Student: Which surface of the target does this antibody cover? The target is molybdopterin synthase sulfur carrier subunit, and these are the starting sequences.
Target: MTTVRYFAAAEEAAGVASETRSETTLDALRDALVADHAGLGAILPRCAVLVDGARHDDDLPLTGSETIDILPPFAGG
Starting binder, HC then LC: VH: EVQLVESGGGLVQPGGSLRLSCATSGYKTDAYAVHWVRQAPGKGLEWVASILSPVDYTNYNQRFKGRFTISLDKSKRTAYLQMNSLRAEDTAVYYCASQDDWVLAYWGQGTLVTVSS VL: DIQMTQSPSSLSASVGDRVTITCRASQSVYHGGYNDLHWYQQKPGKAPKVLISYASGLQSGVPSRFSGSGSGTDFTLTISSLQPEDFATYYCQHHHDFISTFGQGTKVEIK

Backbone model:
């Protein structure tokens, strides 16, 4: 099970701080997150997506041991 | 408002080390990013590194491979740039900056590092 | 790594002139529906200041004589009527997911 963690505006949009996922590719995971969390569709394209601390814009196979961080643009002051 | 103040610049010999500090204040949440950007005399801006809170995630300009380390003391909201194996070409004003959206909206005044014999 | 190349490196112009500065990325900066390309102004002895976000988005408090355009790899900053306070160096920046690259800068001098 892959762990997904949401931060800041992404946490607010998802309604949870974290969840576990079983999708086997990053693109399938992105699609499932948007499908399962109505608020994420608007913001996910602007988020950095980190897989075990490394940034990925593209697709990636997932083994189920990864941690995915969803990092939206941060508001300043 | 977000404010950043750099310190720790000075004169250092080639091969030496120096640690810069970036004291920050005014963030509304614990989610923020701090960047280091440098500018050699008469030259352009060069991005150095970034670090995030609350996720301890760091990014580096490949030009500085292994010589520079960014860190963050979250309790003090202070970022650091540890610079090792300094060279004359590292002489620059070092700015810290912080994001609003994906832009570097807040900047410090900079601190001068001079690497010279 | 994406390289950002600005043109010209410097220019001299008179008050009231229209000034254009170009920025070319080595590969597309269009990501997730946005051009991750920003413009900064830096006056001598000062830290940079954001002028334009996402290629064309004018920042609050920036005079309307500044505008940005372009998409993908080619971008332009325009000052429609140059003012004395616009003497500065201008930088384009690609910023994607906490990683940044600046162009080399364009110095604008008043004749």
């Amino acid at each position: 099970m892959t762990t997904v963690r949401y931060f800041a505006a992404a946490e607010e949009a998802a309604g949870v701080a974290s969840e576990t996922r079983s999708e086997t590719t990053l693109d399938a995971l992105r699609d499932a997150l948007v499908a399962d969390h109505a608020g994420l569709g608007a913001i996910l394209p602007r988020c950095a997506v980190l897989v075990d601390g490394a940034r990925h814009d593209d697709d990636l196979p997932l083994t189920g041991s990864e941690t995915i961080d969803i990092l939206p643009p941060f508001a300043g002051g | 408002e977000v404010q950043l103040v750099e310190s720790g610049g000075g004169l250092v010999q080639p091969g030496g080390s120096l640690r810069l500090s970036c004291a920050t204040s005014g963030y509304k949440t614990d989610a923020y990013a701090v960047h280091w950007v440098r500018q050699a005399p008469g030259k352009g801006l060069e991005w150095v590194a970034s670090i995030l809170s609350p996720v301890d995630y760091t990014n580096y300009n490949q030009r500085f491979k292994g010589r520079f380390t960014i860190s963050l003391d979250k309790s003090k909201r202070t970022a650091y740039l540890q610079m090792n194996s300094l060279r004359a070409e590292d002489t620059a004003v070092y700015y810290c900056a912080s994001q609003d959206d994906w832009v570097l909206a807040y900047w410090g005044q900079g601190t001068l590092v001079t690497v010279s014999s | 790594d994406i390289q950002m190349t600005q043109s010209p490196s410097s220019l001299s112009a008179s008050v009231g002139d229209r000034v254009t500065i170009t920025c070319r990325a080595s590969q597309s900066v269009y990501h997730g529906g946005y051009n991750d390309l920003h413009w900064y102004q830096q006056k001598p002895g000062k830290a940079p200041k954001v002028l334009i976000s996402y290629a064309s988005g004018l920042q609050s408090g920036v005079p309307s004589r500044f505008s940005g355009s372009g998409s993908g790899t080619d971008f332009t900053l325009t000052i429609s009527s140059l003012q004395p306070e616009d003497f500065a160096t201008y930088y384009c920046q690609h910023h994607h997911d906490f990683i940044s690259t600046f162009g080399q800068g364009t110095k604008v001098e008043i004749k």

Tutor: It covers a mostly greasy patch with charge at its edges. Target strands offer Phe7, Ala48, Leu50 and Leu71, with Arg5 and Asp69 beside them. Target loops add Pro45, Arg46, Cys47, Arg55 and the tail from Pro72 to Gly77. HC lies over Phe7, Phe74 and the tail, while LC sits around Arg46, Ala48 and Arg55. Both the structures and the binding effects we discuss are computed, not measured: plausible, but only predictions. Each variant is compared with the current lead, which at first is the starting design.

Student: Does Y57S/D100Y in HC with G32L in LC make this a weaker binder?

Tutor: In the current lead, HC Tyr57 in CDR-H2 packs against target Leu50, HC Asp100 in CDR-H3 hydrogen-bonds to the backbone of Gly76, and LC Gly32 in CDR-L1 only grazes Pro45. Yes, much weaker, by prediction. The model finds no reliable placement for any of the three new side chains. One likely factor is that serine is too small to replace tyrosine's contact, but the three mutations can't be separated. The starting design remains the lead.

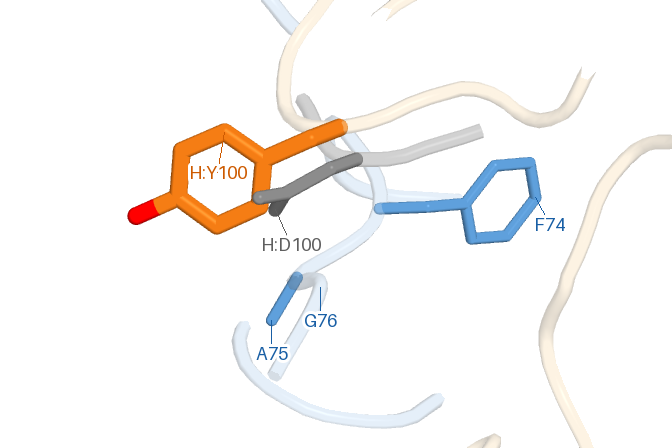
HC D100Y near target Phe74, Ala75 and Gly76, with the old side chain in gray, the new one in orange and the target's residues in blue. The close-ups each come from a single predicted structure, whose polar contacts are dashed; the text goes by what most predictions agree on, which may be fewer bonds.

Student: HC Trp102, in CDR-H3, hydrogen-bonds to the backbone of target Arg46 and packs on Pro73. Is binding preserved, improved or reduced following W102M?

Tutor: Reduced, the model predicts. Met102 still packs on Pro73 but loses the hydrogen bond, which methionine's side chain is poorly suited to replace. HC Ala33 also loses Phe74, and LC His96 loses its packing on Asp57. The lead is unchanged.

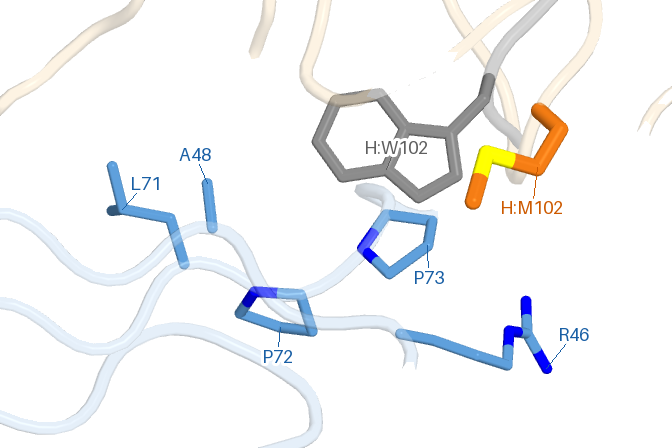
HC W102M beside target Arg46, Ala48, Leu71, Pro72 and Pro73.

Student: Suppose the LC variant Y54R/I99H were built. Would it beat the current lead?

Tutor: LC Tyr54 in CDR-L2 hydrogen-bonds to target Arg46, and LC Ile99 in CDR-L3 just brushes Arg55. Probably not; it is expected to fall far short. Arg54 now sits close to Arg46, and His99 has no lasting contact. Two positive charges side by side probably repel, though I99H may share the blame. The lead stays.

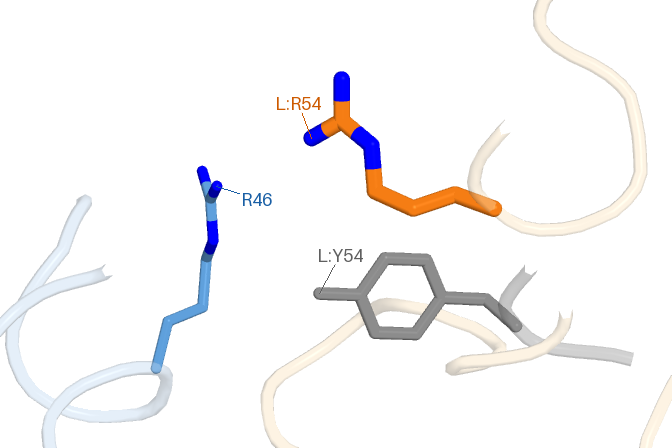
LC Y54R facing target Arg46.

Student: If HC carried Y57L alone, would the binder hold the target more firmly?

Tutor: Tyr57 packs on Leu50. No, the prediction is about as firmly as before. Leu57 keeps that contact, so a greasy side chain seems to be enough here. Elsewhere, LC Asp97 loses its salt bridge with Arg55, while LC Ile99 begins packing on that arginine. A tie doesn't displace the lead, so Tyr57 stays.

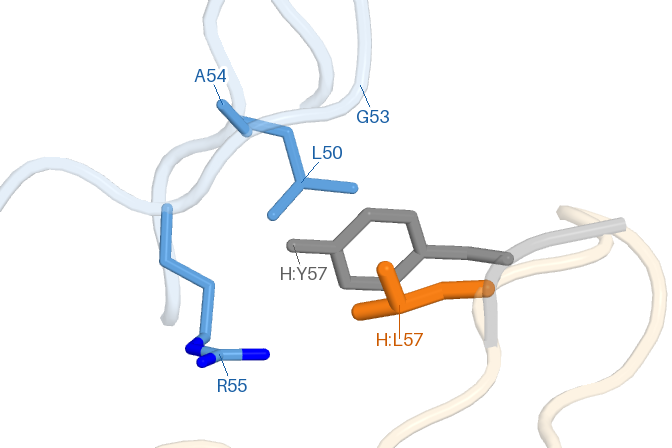
HC Y57L near target Leu50, Gly53, Ala54 and Arg55.

Student: LC Phe98, in CDR-L3, packs on target Ala48, Leu71 and Phe74. What does F98I do to binding?

Tutor: It is predicted to impair it severely. The model can't place Ile98 with confidence, so there are no new contacts to describe. Isoleucine is greasy too, but it lacks the flat aromatic ring, and that may be what this pocket misses. Phe98 is retained.

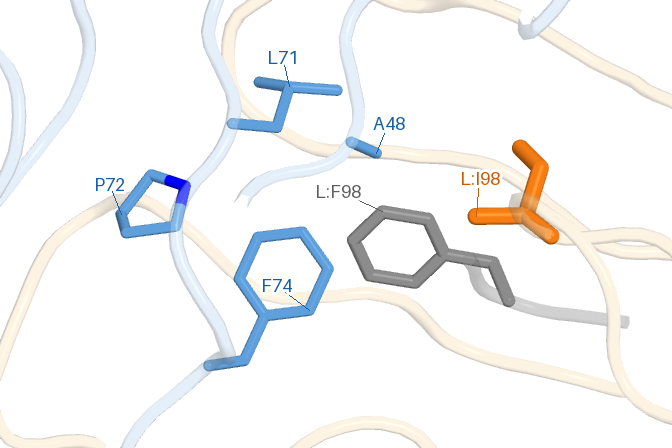
LC F98I by target Ala48, Leu71, Pro72 and Phe74.

Student: Is K28T in HC with G32A in LC a weaker binder?

Tutor: HC Lys28 in CDR-H1 packs on target Gly77 and hydrogen-bonds to its backbone; LC Gly32 grazes Pro45. Yes, weaker, according to the prediction. Thr28 still packs on Gly77 without the hydrogen bond, perhaps because it is shorter than lysine. Ala32 merely skims Asp57 and Asp58. HC Trp102 and LC His96 lose hydrogen bonds as well, so the cause is shared. The lead is unchanged.

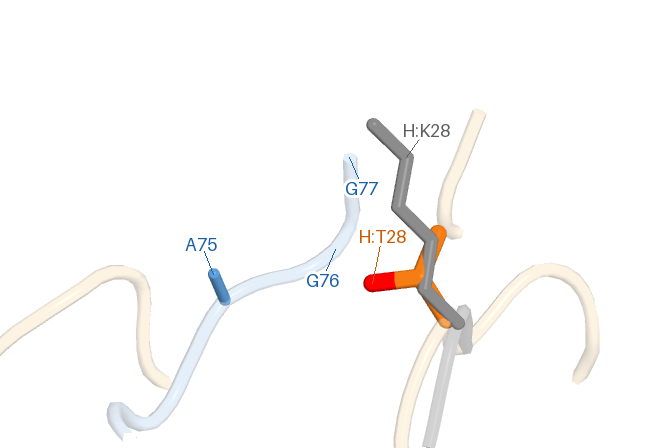
HC K28T near target Ala75, Gly76 and Gly77, with the old binder laid onto the new pose.

Student: Next, A31N in HC with G32N in LC. Is binding preserved, improved or reduced?

Tutor: HC Ala31 in CDR-H1 packs on Phe74, and LC Gly32 barely reaches Pro45. Improved, the model predicts. HC Asn31 packs on Ala8 as well as Phe74, and LC Asn32 now packs on Pro45. HC Tyr57 also gains a hydrogen bond to Asp69. Both new side chains are larger, which probably helps them reach the target, but the two aren't tested apart. This variant becomes the current lead.

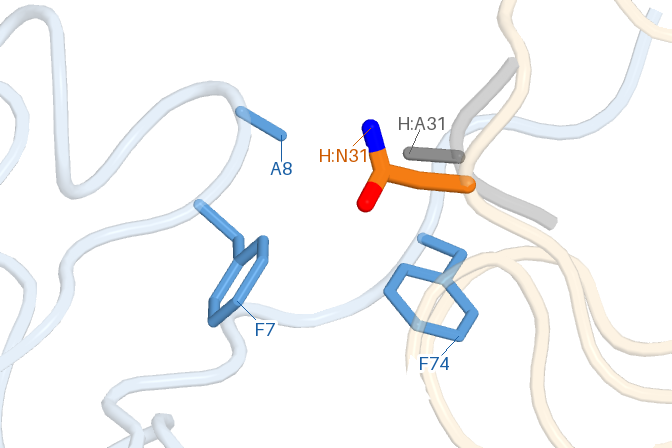
HC A31N beside target Phe7, Ala8 and Phe74.

Student: Would N31D/W102M in HC with I99V in LC beat that lead?

Tutor: HC Asn31 packs on Ala8 and Phe74, HC Trp102 holds the Arg46 backbone and packs on Ala48 and Pro73, and LC Ile99 skims Arg55. Probably not; a large loss is predicted. Asp31 hydrogen-bonds to the backbone of Ala8 but drops Phe74, Met102 keeps only Pro73, and Val99 makes no stable contact. Aspartate's charge may suit greasy Phe74 poorly, though the mutations can't be told apart. The lead stands.

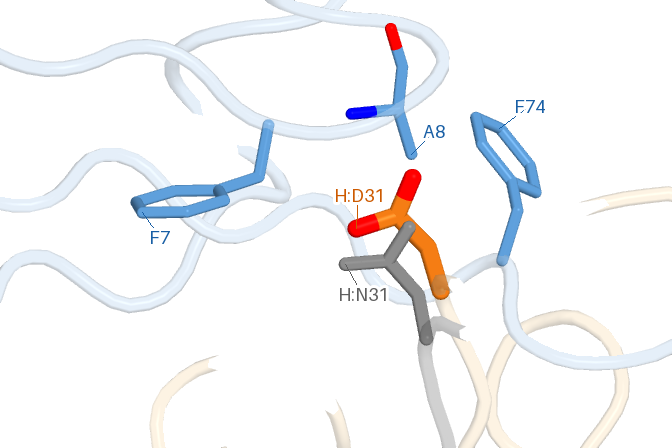
HC N31D beside target Phe7, Ala8 and Phe74.

Student: With W102E/Y106R in HC and Y34F in LC, would the binder hold on more firmly?

Tutor: The lead's Trp102 contacts are as before; HC Tyr106 in CDR-H3 packs on Gly76, and LC Tyr34 in CDR-L1 packs on Arg46. No, far less firmly, by prediction. Glu102 keeps Pro73 alone, Arg106 finds no steady partner, and Phe34 still packs on Arg46. Swapping a broad aromatic for a charged side chain at HC 102 is a plausible cause, but not an isolated one. The lead is kept.

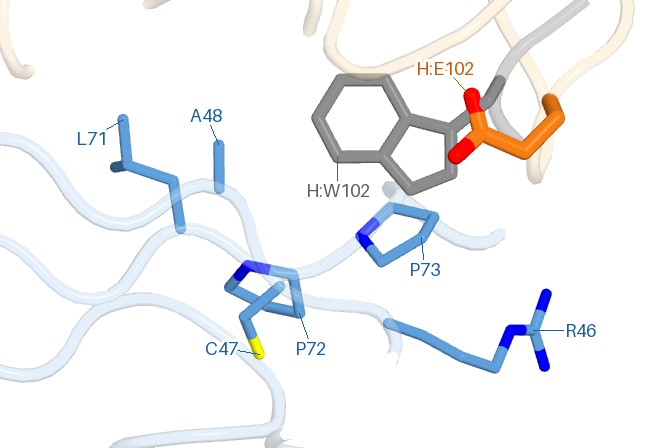
HC W102E near target Arg46, Cys47, Ala48, Leu71, Pro72 and Pro73.

Student: LC Asp97, in CDR-L3, packs on target Ala48 and Arg55. What does D97L do?

Tutor: It is predicted to impair binding. Leu97 keeps both packing contacts and adds a hydrogen bond from its own backbone to Arg55. On the other side, HC Lys28 loses its hydrogen bond to Gly77 and HC Ala33 loses Phe74. Those distant losses fit the result, but nothing at position 97 itself explains it. Asp97 stays.

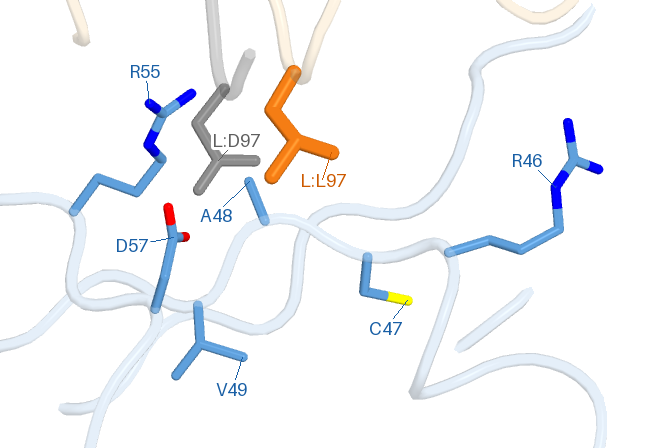
LC D97L near target Arg46, Cys47, Ala48, Val49, Arg55 and Asp57.

Student: LC Gly57, in CDR-L2, has no steady contact with the target. Does G57S weaken the binder?

Tutor: Not weaker, just equivalent, the model predicts. Ser57 doesn't contact the target either, so a small change out there has little to act on. The lead is unchanged.

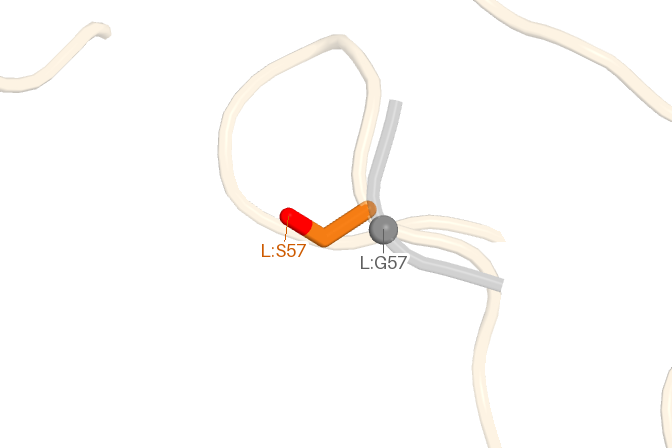
LC G57S, with no target residue close enough to be drawn.

Student: Y57L returns, now in HC alongside F98L in LC. Is binding preserved, improved or reduced?

Tutor: HC Tyr57 now packs on Leu50, Gly53 and Asp69 and hydrogen-bonds to Asp69; LC Phe98 still covers Ala48, Leu71 and Phe74. Much reduced, by prediction. Leu57 keeps Leu50 and Gly53, while Leu98 keeps only Phe74. Leucine can't hydrogen-bond through its side chain, and it lacks phenylalanine's ring; either loss could matter. The lead remains.

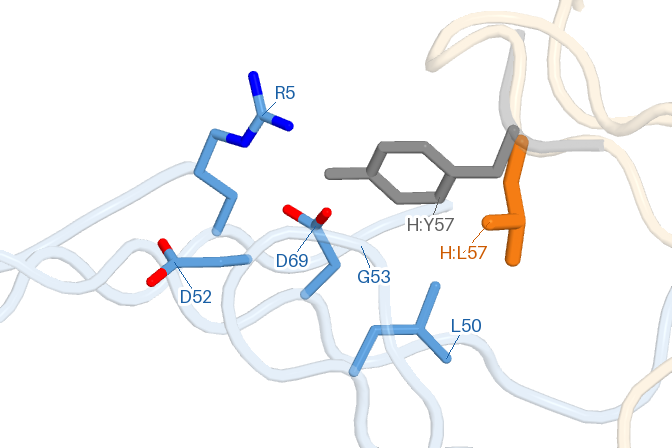
HC Y57L by target Arg5, Leu50, Asp52, Gly53 and Asp69.

Student: Would S53I/Y106L in HC with Y54Q in LC beat the lead?

Tutor: HC Ser53 in CDR-H2 grazes Phe74, HC Tyr106 packs on Gly76, and LC Tyr54 hydrogen-bonds to Arg46. Probably not; it is expected to fall far short. Ile53 and Leu106 have no lasting contacts, and Gln54 only skims Arg46. The whole pose shifts, and HC Asn31 lets go of Phe74. Gln54 may be a poorer partner for Arg46, but with the pose moving, no single cause stands out. The lead holds.

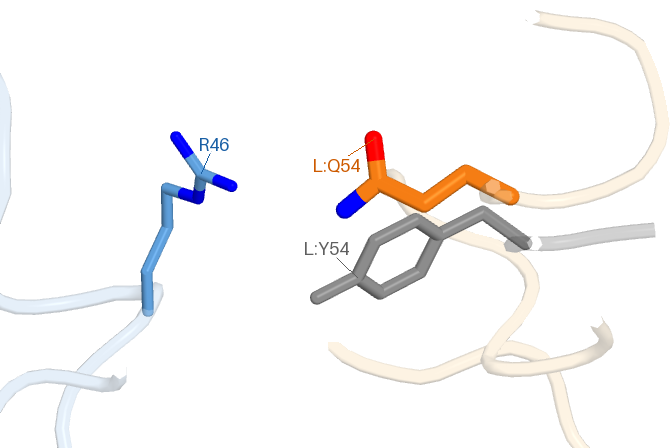
LC Y54Q facing target Arg46.

Student: If HC carried L52V/W102M and LC carried H31D, would the grip be firmer?

Tutor: HC Leu52 in CDR-H2 barely meets Leu71, HC Trp102 has its Arg46, Ala48 and Pro73 contacts, and LC His31 in CDR-L1 touches nothing steadily. Yes, firmer, the model predicts. Val52 packs on Phe74, Met102 keeps Pro73, and LC Asp31 forms a salt bridge with Arg46 plus a hydrogen bond from its own backbone. HC Tyr57 trades Asp69 for Leu71. The new pairing of opposite charges is a likely contributor, though the three mutations arrive together. This is the new current lead.

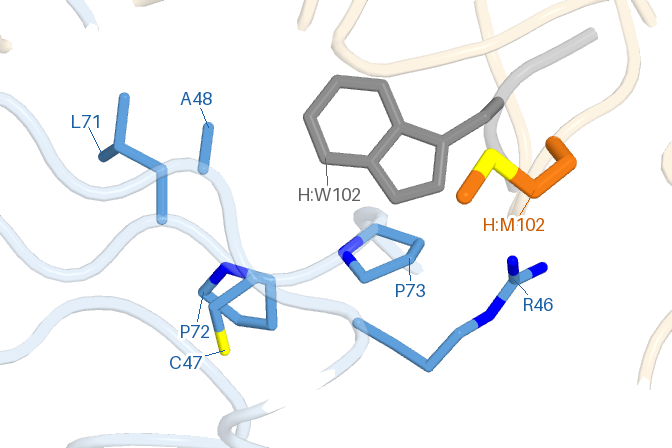
HC W102M near target Arg46, Cys47, Ala48, Leu71, Pro72 and Pro73.

Student: What does D97L in LC do on this lead? Asp97 packs on Ala48 and Arg55 and forms a salt bridge with Arg55, but lies close to the like-charged Asp57.

Tutor: Here it is predicted to enhance binding. Leu97 packs on Cys47, Ala48 and Pro73, and HC Met102 gains Arg46. Leucine gives up the salt bridge but also removes the clash of charge with Asp57, which may tip the balance. The same mutation is predicted to hurt the previous lead, so its surroundings matter, and the contacts don't show which difference decides it. The variant is carried forward as the current lead.

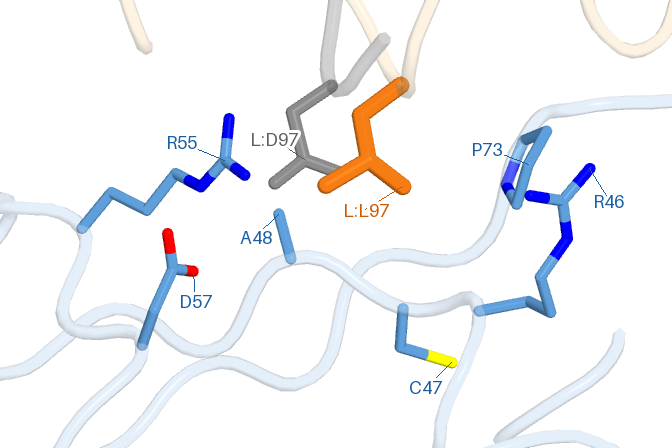
LC D97L near target Arg46, Cys47, Ala48, Arg55, Asp57 and Pro73.

Student: HC Tyr106 now only brushes target Gly77. Does Y106F weaken the binder?

Tutor: Not weaker; an even match is predicted. Phe106 makes no steady contact, and since Tyr106 contributed so little, there was probably little to lose. Tyr106 stays.

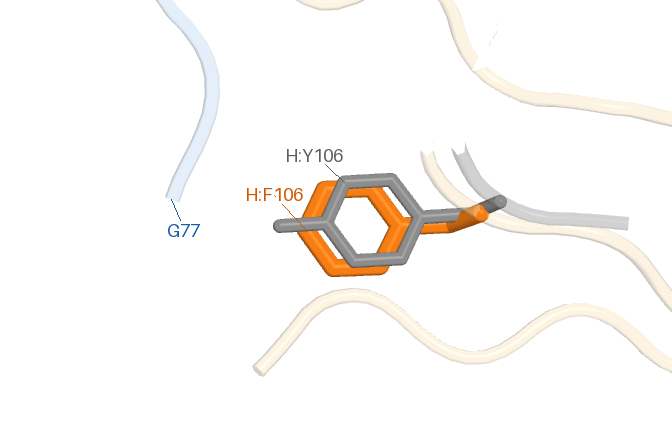
HC Y106F near target Gly77.

Student: Is binding preserved, improved or reduced following N31F in HC with L97W in LC?

Tutor: HC Asn31 packs on Ala8 and Phe74; LC Leu97 packs on Cys47, Ala48 and Pro73. Reduced, by prediction. Trp97 gains hydrogen bonds to the backbones of Arg46 and Cys47 and packs more widely, but Phe31 has no steady contact. HC Val52 loses Phe74, and HC Asp100 loses its hydrogen bond to Gly76. Bulk at HC 31 may disturb that side, though the pair isn't separated. The lead is unchanged.

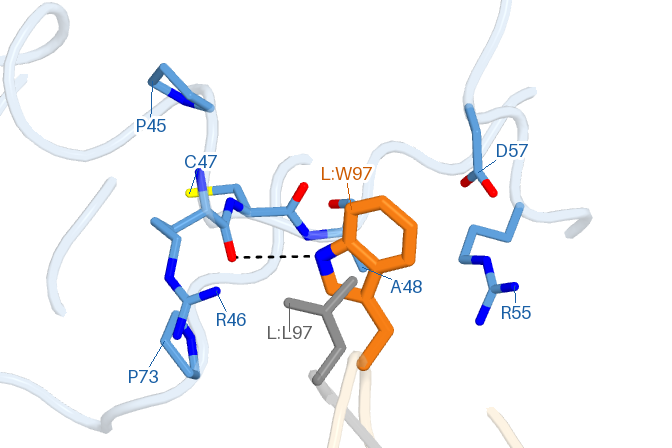
LC L97W near target Pro45, Arg46, Cys47, Ala48, Arg55, Asp57 and Pro73.

Student: So which design is best overall?

Tutor: The current lead, with A31N/L52V/W102M in HC and H31D/G32N/D97L in LC. It is predicted to bind far better than the starting design.
Best design, HC then LC: VH: EVQLVESGGGLVQPGGSLRLSCATSGYKTDNYAVHWVRQAPGKGLEWVASIVSPVDYTNYNQRFKGRFTISLDKSKRTAYLQMNSLRAEDTAVYYCASQDDMVLAYWGQGTLVTVSS VL: DIQMTQSPSSLSASVGDRVTITCRASQSVYDNGYNDLHWYQQKPGKAPKVLISYASGLQSGVPSRFSGSGSGTDFTLTISSLQPEDFATYYCQHHHLFISTFGQGTKVEIK

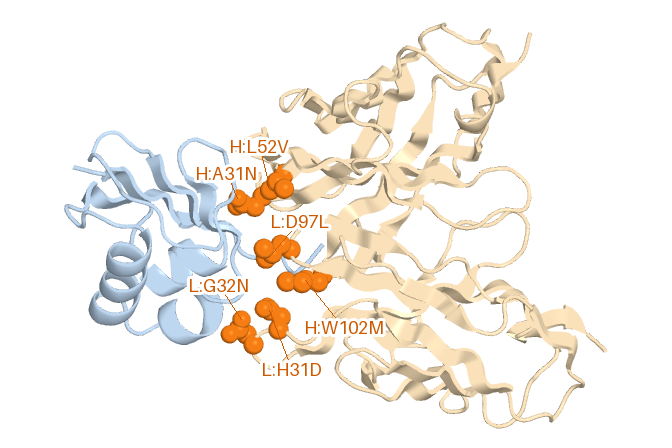
The whole final complex, target pale blue and binder pale orange, with the side chains that differ from the start as orange spheres.

Student: What does this target want from a binder, then?

Tutor: The predictions favor an aromatic at LC 98 above all: Phe98 covers Ala48, Leu71 and Phe74, isoleucine alone costs a great deal, and leucine appears only in a losing pair. They favor greasy contact at HC 57 too, where leucine matches tyrosine in the starting design, while serine appears only in a poor trio. Around target Arg46, they favor negative or hydrogen-bonding partners, such as LC Asp31 and Tyr54, and warn against adding positive charge. Near Phe74 and Ala8, a mid-sized polar Asn31 in HC does best among the combinations tried; aspartate and phenylalanine there both come in losing company. HC Asp100 is worth keeping for its hydrogen bond to the Gly76 backbone.

Two positions depend on context. Methionine at HC 102 hurts alone in the starting design yet belongs to the best one, and leucine at LC 97 hurts one lead and helps the next. Retest such mutations whenever their neighbors change, and expect little from places that hardly touch the target, such as LC 57.